Mutating a minibinder against a heterodisulfide reductase subunit

The target is a CoB--CoM heterodisulfide reductase iron-sulfur subunit A family protein.

Target sequence: MPADNLRIGVFVCDCGSNIAGAVDTEAVRQYAGTLPNVVAAIRNKYTCADPGQQEIQRAIYEHNLNRVVVASCSPASYEPIFRQCIQGAGLNPYLLEMANIREHCSWVPPGDRPAATSKATDIVTVAVSRAR

Starting minibinder: HLSRYEIMRLYYDEIESYTLYGMDYLYEKAGNYGGVSPEQRLEFADMMLDRQVDAIMAGEELSEELIESFADEFIDMIR

Backbone model:
Amino acid sequence: MPADNLRIGVFVCDCGSNIAGAVDTEAVRQYAGTLPNVVAAIRNKYTCADPGQQEIQRAIYEHNLNRVVVASCSPASYEPIFRQCIQGAGLNPYLLEMANIREHCSWVPPGDRPAATSKATDIVTVAVSRAR
Amino acid sequence: HLSRYEIMRLYYDEIESYTLYGMDYLYEKAGNYGGVSPEQRLEFADMMLDRQVDAIMAGEELSEELIESFADEFIDMIR
Repeated sequence: MPADNLRIGVFVCDCGSNIAGAVDTEAVRQYAGTLPNVVAAIRNKYTCADPGQQEIQRAIYEHNLNRVVVASCSPASYEPIFRQCIQGAGLNPYLLEMANIREHCSWVPPGDRPAATSKATDIVTVAVSRAR
Repeated sequence: HLSRYEIMRLYYDEIESYTLYGMDYLYEKAGNYGGVSPEQRLEFADMMLDRQVDAIMAGEELSEELIESFADEFIDMIR
């Protein structure tokens, strides 16, 4: 698919006190919205739960998304759930990319939220690149 | 023989780790030139993915030295 036809949705998970406490997830959402081809950047407290999955599906229809990036905890645990979610909205389940913003925060000194947030934006950048 | 997509999946963690290393290297060097924009960061990631996949397909091992050489080319381009 040509690069100017890409419509990427980035969904930043705010679930679990560890993510929200360690990383400024609104800053990550805002950053994702500045990236080329990202047409929707949405933050939700419980992205992996039913309401969060329904929001992803609604955004796919509303924004004509053809790529989905989920920035959350542990991709191995949630990747199958999100693949089924986007498949249910009519997308190829392999058009999902995961950005693990939780585990990399544990390598940053406690209380250095700006550094953890900066690392999270790097991880999202790489995931968006993979989606393209 | 593996496709580029299959290589990206098989070497997912290694490619991501080296790309993040390259981004840290980029920020250090480009900080002397006023930093890089989100668009430039994405362009850097794109180049890093392509170059690492090319290296793996050629049978080369990834290394910090190799990643730094890729990053230096990008830095020269935006200088």

All structures and effects on binding described here come from computation, and none has been measured.

1. Y33K is predicted to improve binding. Tyr33, in a binder loop, has no stable contact with the target. Lysine forms a salt bridge with the target's Asp122 and hydrogen bonds to its Ser118 and Thr121, so the gain probably comes from placing a flexible, positive side chain at this polar patch. The binder's Arg9 also picks up a salt bridge to the target's Glu79. This design becomes the template.

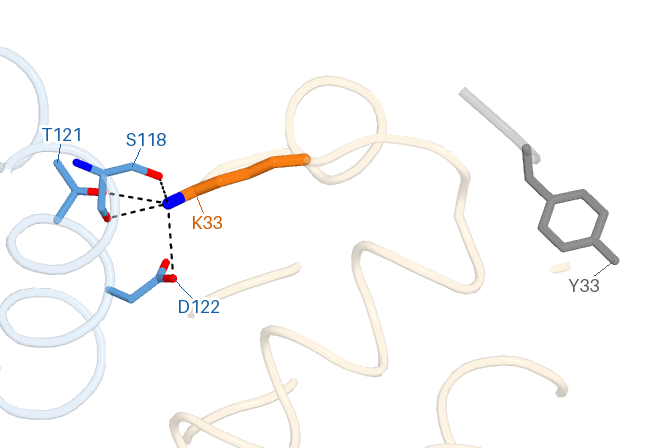
Y33K near the target's Ser118, Thr121 and Asp122, with the old binder laid onto the new pose, the old side chain gray, the new one orange and target residues blue. Throughout, dashed lines are the polar contacts of just the one model drawn; the text counts only contacts that most of the models share.

2. With Y27T, predicted binding is weaker. Tyr27, on the binder's first helix, packs against the target's Asp122 and hydrogen bonds to it, while threonine seems too short to reach. The binder's Lys33 also loses its bonds to the target's Ser118. A new salt bridge from binder Arg41 to Asp122 apparently cannot compensate, and Tyr27 stays.

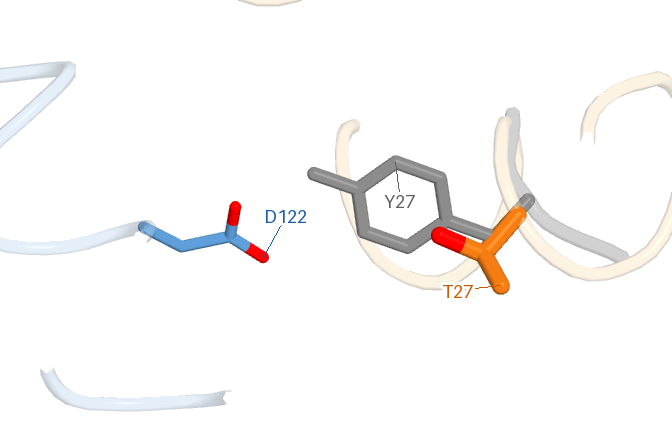
Y27T beside the target's Asp122.

3. M23L is predicted to be harmless, though no gain. Met23, on the first helix, lies against the target's Asp122 and Thr125. Leucine keeps only the Asp122 contact, which suggests that touching Thr125 from here matters little. The template keeps methionine.

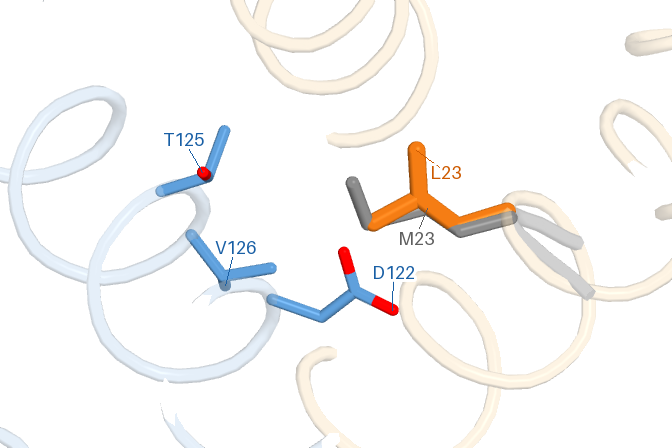
M23L with the target's Asp122, Thr125 and Val126.

4. P38I is predicted to impair binding and is dropped. Pro38, in the binder's second helix, rests on the target's Tyr31 and Thr34. Isoleucine trades Thr34 for Leu35, and the binder's Glu39 comes off the target's Pro36. The compact proline ring may seat this part of the helix better than a branched side chain.

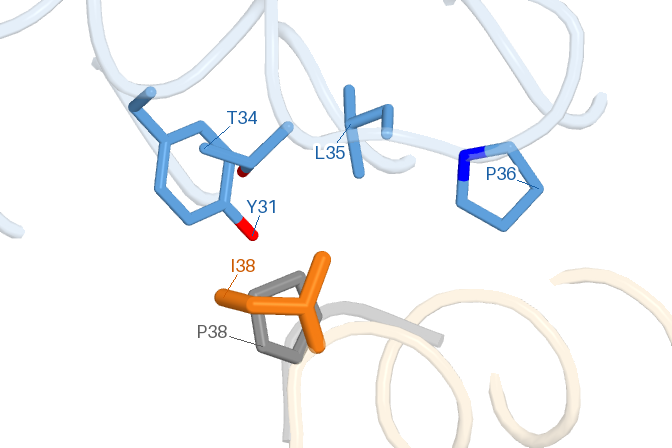
P38I with the target's Tyr31, Thr34, Leu35 and Pro36.

5. The L42M variant is expected to be a weaker binder. Leu42, on the second helix, nestles among the target's Pro36, Thr125, Val128, Ser129 and Arg132. Methionine gains Leu35 and lets go of Thr125, while the binder's Glu16 loses a hydrogen bond to the target's His104. Since both side chains are hydrophobic, leucine's advantage may lie in its shape and lower flexibility. It is retained.

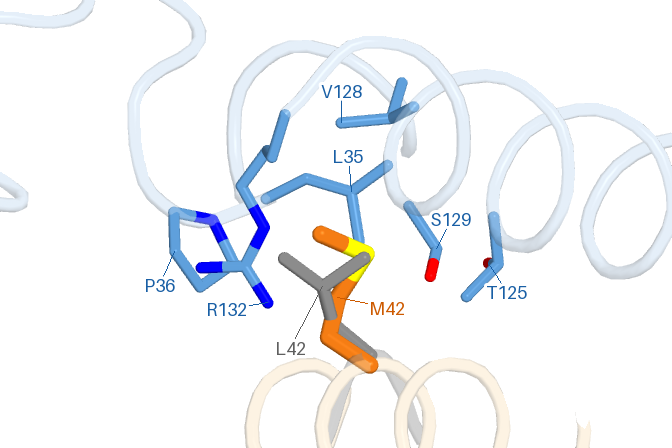
L42M among the target's Leu35, Pro36, Thr125, Val128, Ser129 and Arg132.

6. Y5W+A45W is predicted to be very damaging and is discarded. In the template, Tyr5 on the first helix only grazes the target's Tyr94, and Ala45 on the second sits just off its Thr125, Val126 and Ser129. The variant cannot be placed reliably on the target, so its contacts are unknown. Tryptophan may be too large for the gap at 45, but the two mutations cannot be separated.

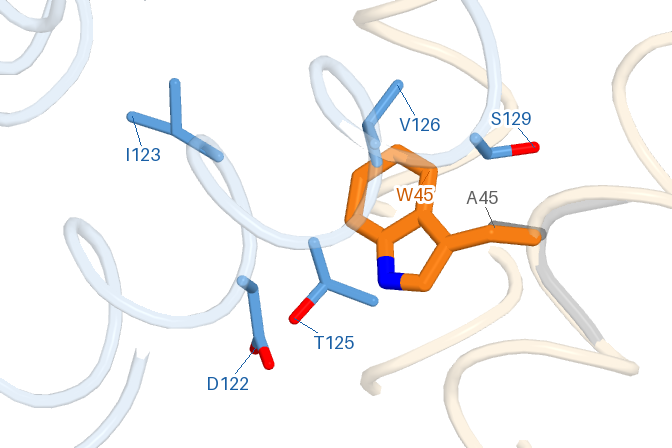
A45W near the target's Thr125, Val126 and Ser129, with the variant laid onto the earlier design's pose.

7. Y27F+L42Y makes predicted binding much weaker. Phe27 still packs against the target's Asp122 but lacks the hydroxyl to bond with it. Tyr42 adds hydrogen bonds to the target's Ser129 and Arg132, yet leaves Thr125, and the binder's Asp46 loses a bond to Ser129. The missing hydroxyl, the bulky ring at 42 or both could be responsible. Neither mutation is kept.

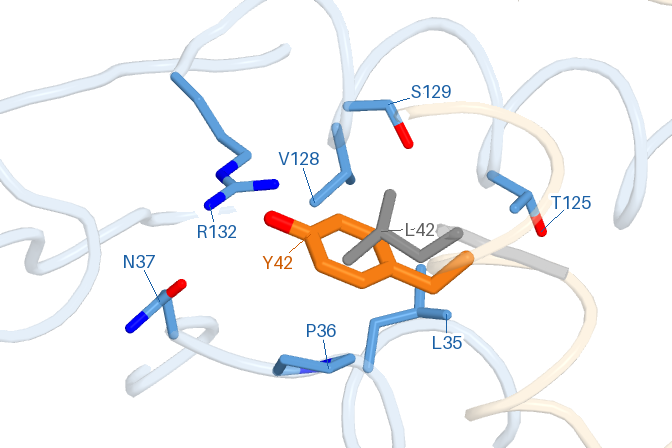
L42Y with the target's Pro36, Thr125, Val128, Ser129 and Arg132.

8. L20E+E39D is predicted to be strongly harmful, and the template stands. Leu20, on the first helix, covers the target's Asp122 and Ile123. Glutamate gives up that packing for a salt bridge to the target's Lys119, whereas Asp39 still touches the target's Pro36 as Glu39 does. Position 20 is thus the likelier culprit, with a charge replacing a hydrophobic contact next to an aspartate, though it is not tested alone.

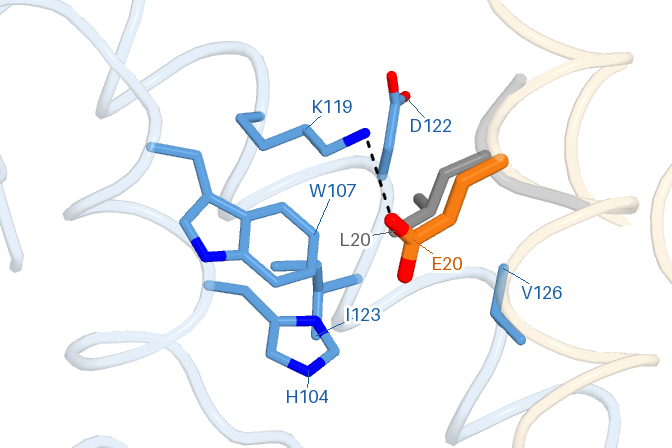
L20E with the target's Lys119, Asp122, Ile123 and Val126.

9. R9K+L42D is expected to give a far weaker binder and is not adopted. On the first helix, Lys9 loses arginine's salt bridge to the target's Glu79 and remains near the like-charged Arg83. Asp42 pairs with the target's Arg132 but keeps only Pro36 of leucine's packing partners. A short, charged side chain probably fills this largely nonpolar site poorly, although the lysine may share the blame.

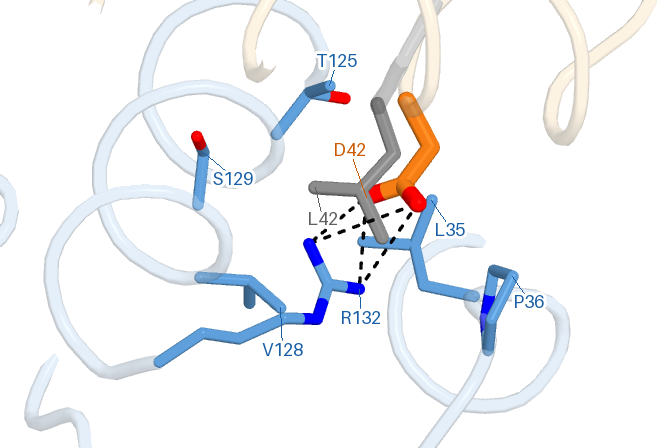
L42D with the target's Pro36, Thr125, Val128, Ser129 and Arg132.

10. P38N+L42E is predicted to impair binding severely. No trustworthy arrangement of the complex emerges, so there are no new contacts to inspect. Both mutations put polar groups where the second helix has nonpolar ones, against the target's Tyr31 and around its Pro36 and Val128, which plausibly undermines that end of the interface. Both are dropped.

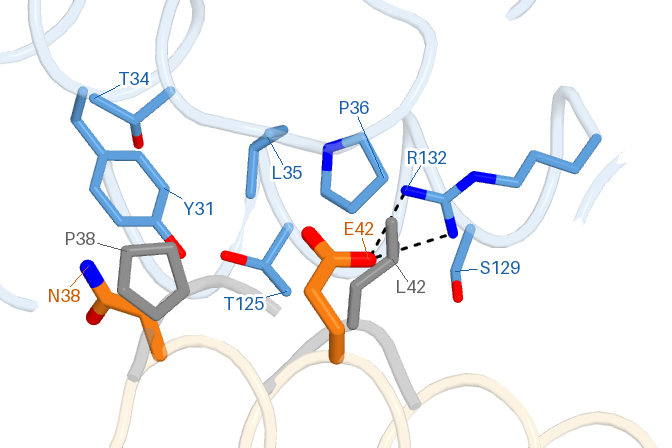
P38N+L42E near the target's Tyr31, Thr34, Pro36, Thr125, Ser129 and Arg132.

11. Predicted binding is weaker with E16L+L49Y, so the template is unchanged. Glu16, on the first helix, hydrogen bonds to the target's His104 and pairs with its Arg130, while leucine only packs against His104 and Val126. On the second helix, Tyr49 fails to hold Leu49's contacts with the target's Ser129 and Arg130. The binder's Tyr12 also loses its bond to Arg130, so weaker engagement of that arginine is a reasonable explanation.

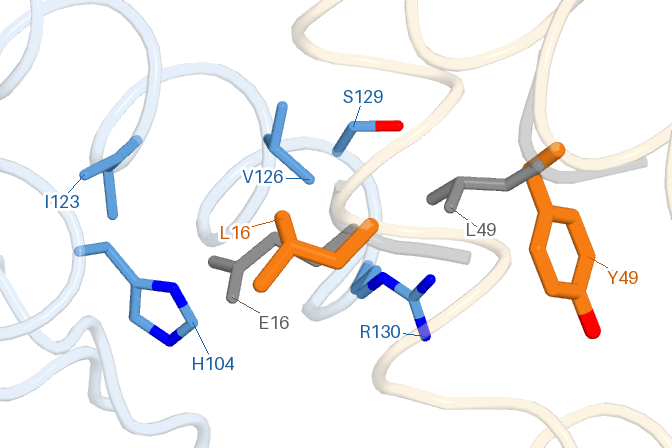
E16L+L49Y with the target's His104, Val126, Ser129 and Arg130.

12. Y5R+Y12E is predicted to be advantageous and becomes the template. Arg5 has no lasting target contact. Tyr12, on the first helix, hydrogen bonds to the target's Arg130 and the backbone of its Met98. Glutamate replaces those bonds with a salt bridge to Arg130 and still packs against it, despite the target's nearby Glu97. That charge pairing is the likeliest benefit, though the mutations come together and the binder's Arg9 also shifts from the target's Glu79 to its Tyr94.

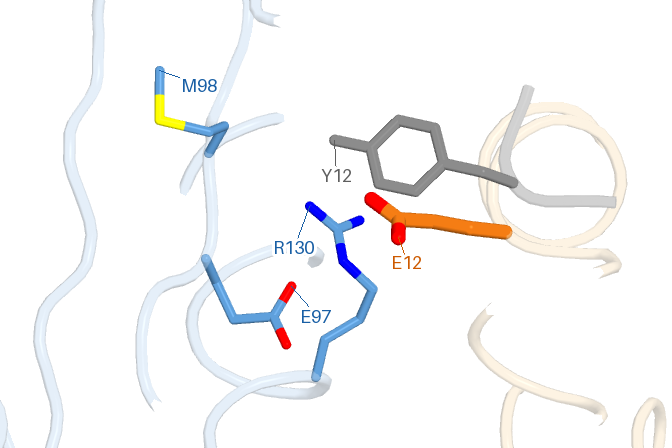
Y12E with the target's Glu97, Met98 and Arg130.

13. For P38G+L42M, predicted binding is much weaker, and neither is carried forward. Gly38 hardly reaches the target's Tyr31, and the binder's Glu39 again leaves the target's Pro36. Met42 retains all of leucine's partners this time, so the Thr125 contact is unlikely to be the whole story there. Methionine alone is already unfavorable in trial 5, and glycine probably adds lost packing and a looser helix.

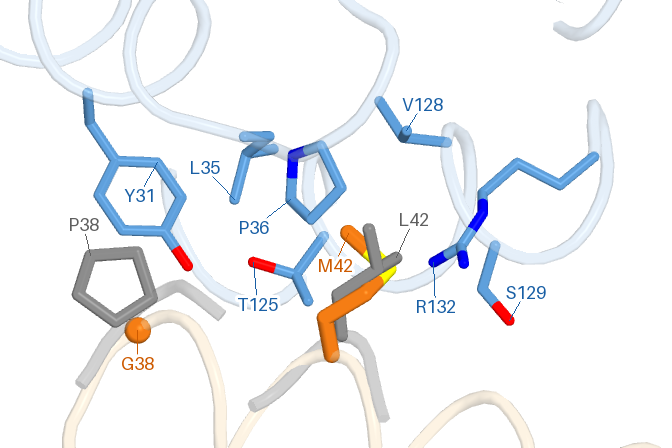
P38G+L42M with the target's Tyr31, Leu35, Pro36, Thr125, Val128, Ser129 and Arg132.

14. L10K+D46V is expected to give a stronger binder and becomes the template. Position 10, on the first helix, has no persistent target contact before or after. On the second, Asp46 hydrogen bonds to the target's Ser129 and pairs with its Arg132, whereas valine simply packs against Ser129. The binder's Glu16 also loses its salt bridge to the target's Arg130. These contacts do not explain the gain. Valine may be cheaper to bury than aspartate, but Lys10 could contribute indirectly.

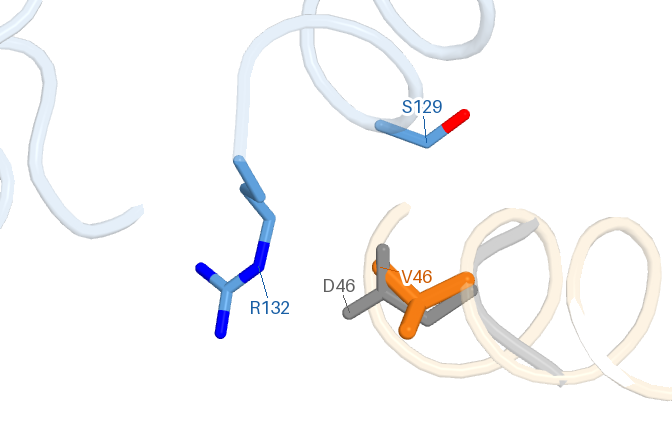
D46V beside the target's Ser129 and Arg132.

15. M23F is predicted to be tolerated, with essentially no change in binding. The ring lies against the target's Asp122 and Thr125 just as methionine does. Together with M23L, this suggests a site that accepts hydrophobic side chains of different shapes. Met23 remains.

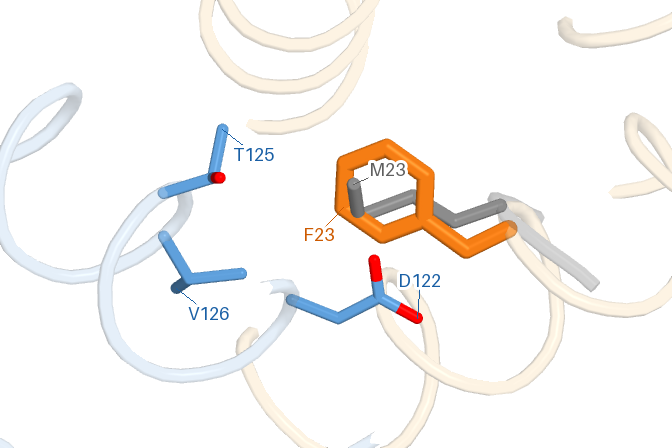
M23F with the target's Asp122, Thr125 and Val126.

16. E12Q+L20A is predicted to be harmful and is set aside. Gln12 still packs against the target's Arg130 but cannot form the salt bridge. Ala20 touches the target's Trp107 and gives up leucine's contacts with Asp122, Ile123 and Val126. Either loss could account for the result.

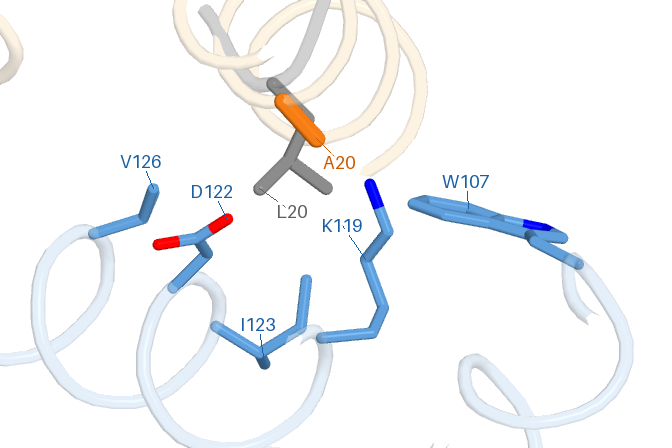
L20A with the target's Trp107, Asp122, Ile123 and Val126.

17. E61P+E68R leaves predicted binding about the same. Position 61 is in a binder loop and 68 is on the third helix, and neither engages the target before or after, which fits the lack of effect. The template keeps both glutamates.

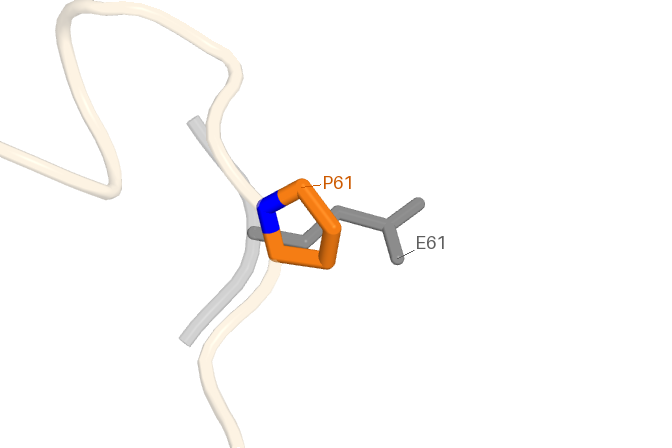
E61P, with no target residue close enough to be drawn.

18. E16L+A45I is predicted to be highly damaging and is not kept. Leu16 holds on to the target's Val126 but loses His104. Ile45 packs against the target's Thr125 and Val126, which alanine only brushes. Meanwhile the binder's Thr19 and Leu20 come off Val126, and its Met23 leaves the target's Asp122. Isoleucine may be wedging the first helix away, although E16L also appears in the unfavorable pair of trial 11.

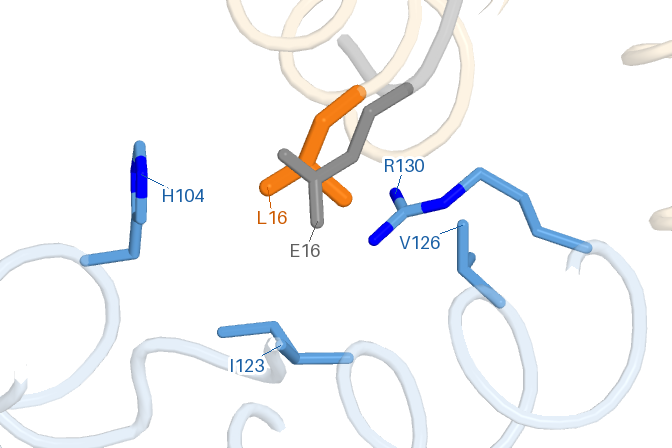
E16L with the target's His104, Ile123, Val126 and Arg130.

The best design is the template from trial 14. It carries Y5R+L10K+Y12E+Y33K+D46V and is predicted to bind far more strongly than the starting design, in a confidently modelled complex.

Final minibinder: HLSRREIMRKYEDEIESYTLYGMDYLYEKAGNKGGVSPEQRLEFAVMMLDRQVDAIMAGEELSEELIESFADEFIDMIR

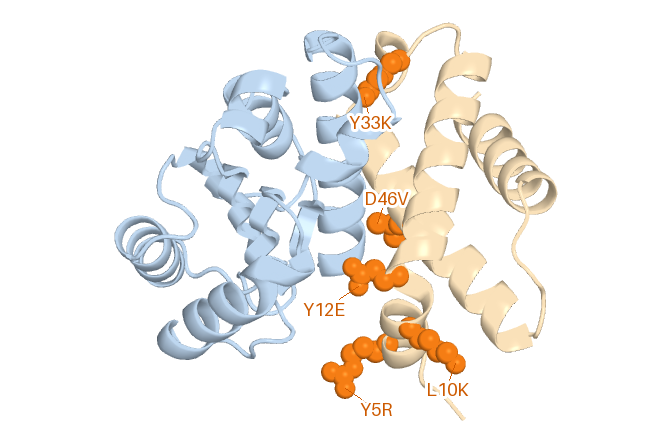
The whole final complex, with the target pale blue, the binder pale orange and side chains that differ from the start as orange spheres.

The predictions favor a binder that lays two helices along the target's helix from Ser118 to Arg130, with hydrophobic packing flanked by matched charges. Single mutations give the clearest preferences: lysine at binder position 33 and tyrosine at 27, both engaging the target's Asp122, proline at 38 against its Tyr31, and leucine at 42 between its Pro36 and Val128. Position 23 accepts methionine, leucine or phenylalanine. Paired mutations point, less firmly, to glutamate at 12 for the target's Arg130, glutamate at 16 beside its His104, leucines at 20 and 49, a small residue at 45 and valine at 46.

The models argue against shortening Tyr27, replacing Pro38 or Leu42, crowding position 45, or trading the packing at 20 and 42 for charge. In those last cases, even variants that gain a salt bridge are predicted to bind much more weakly.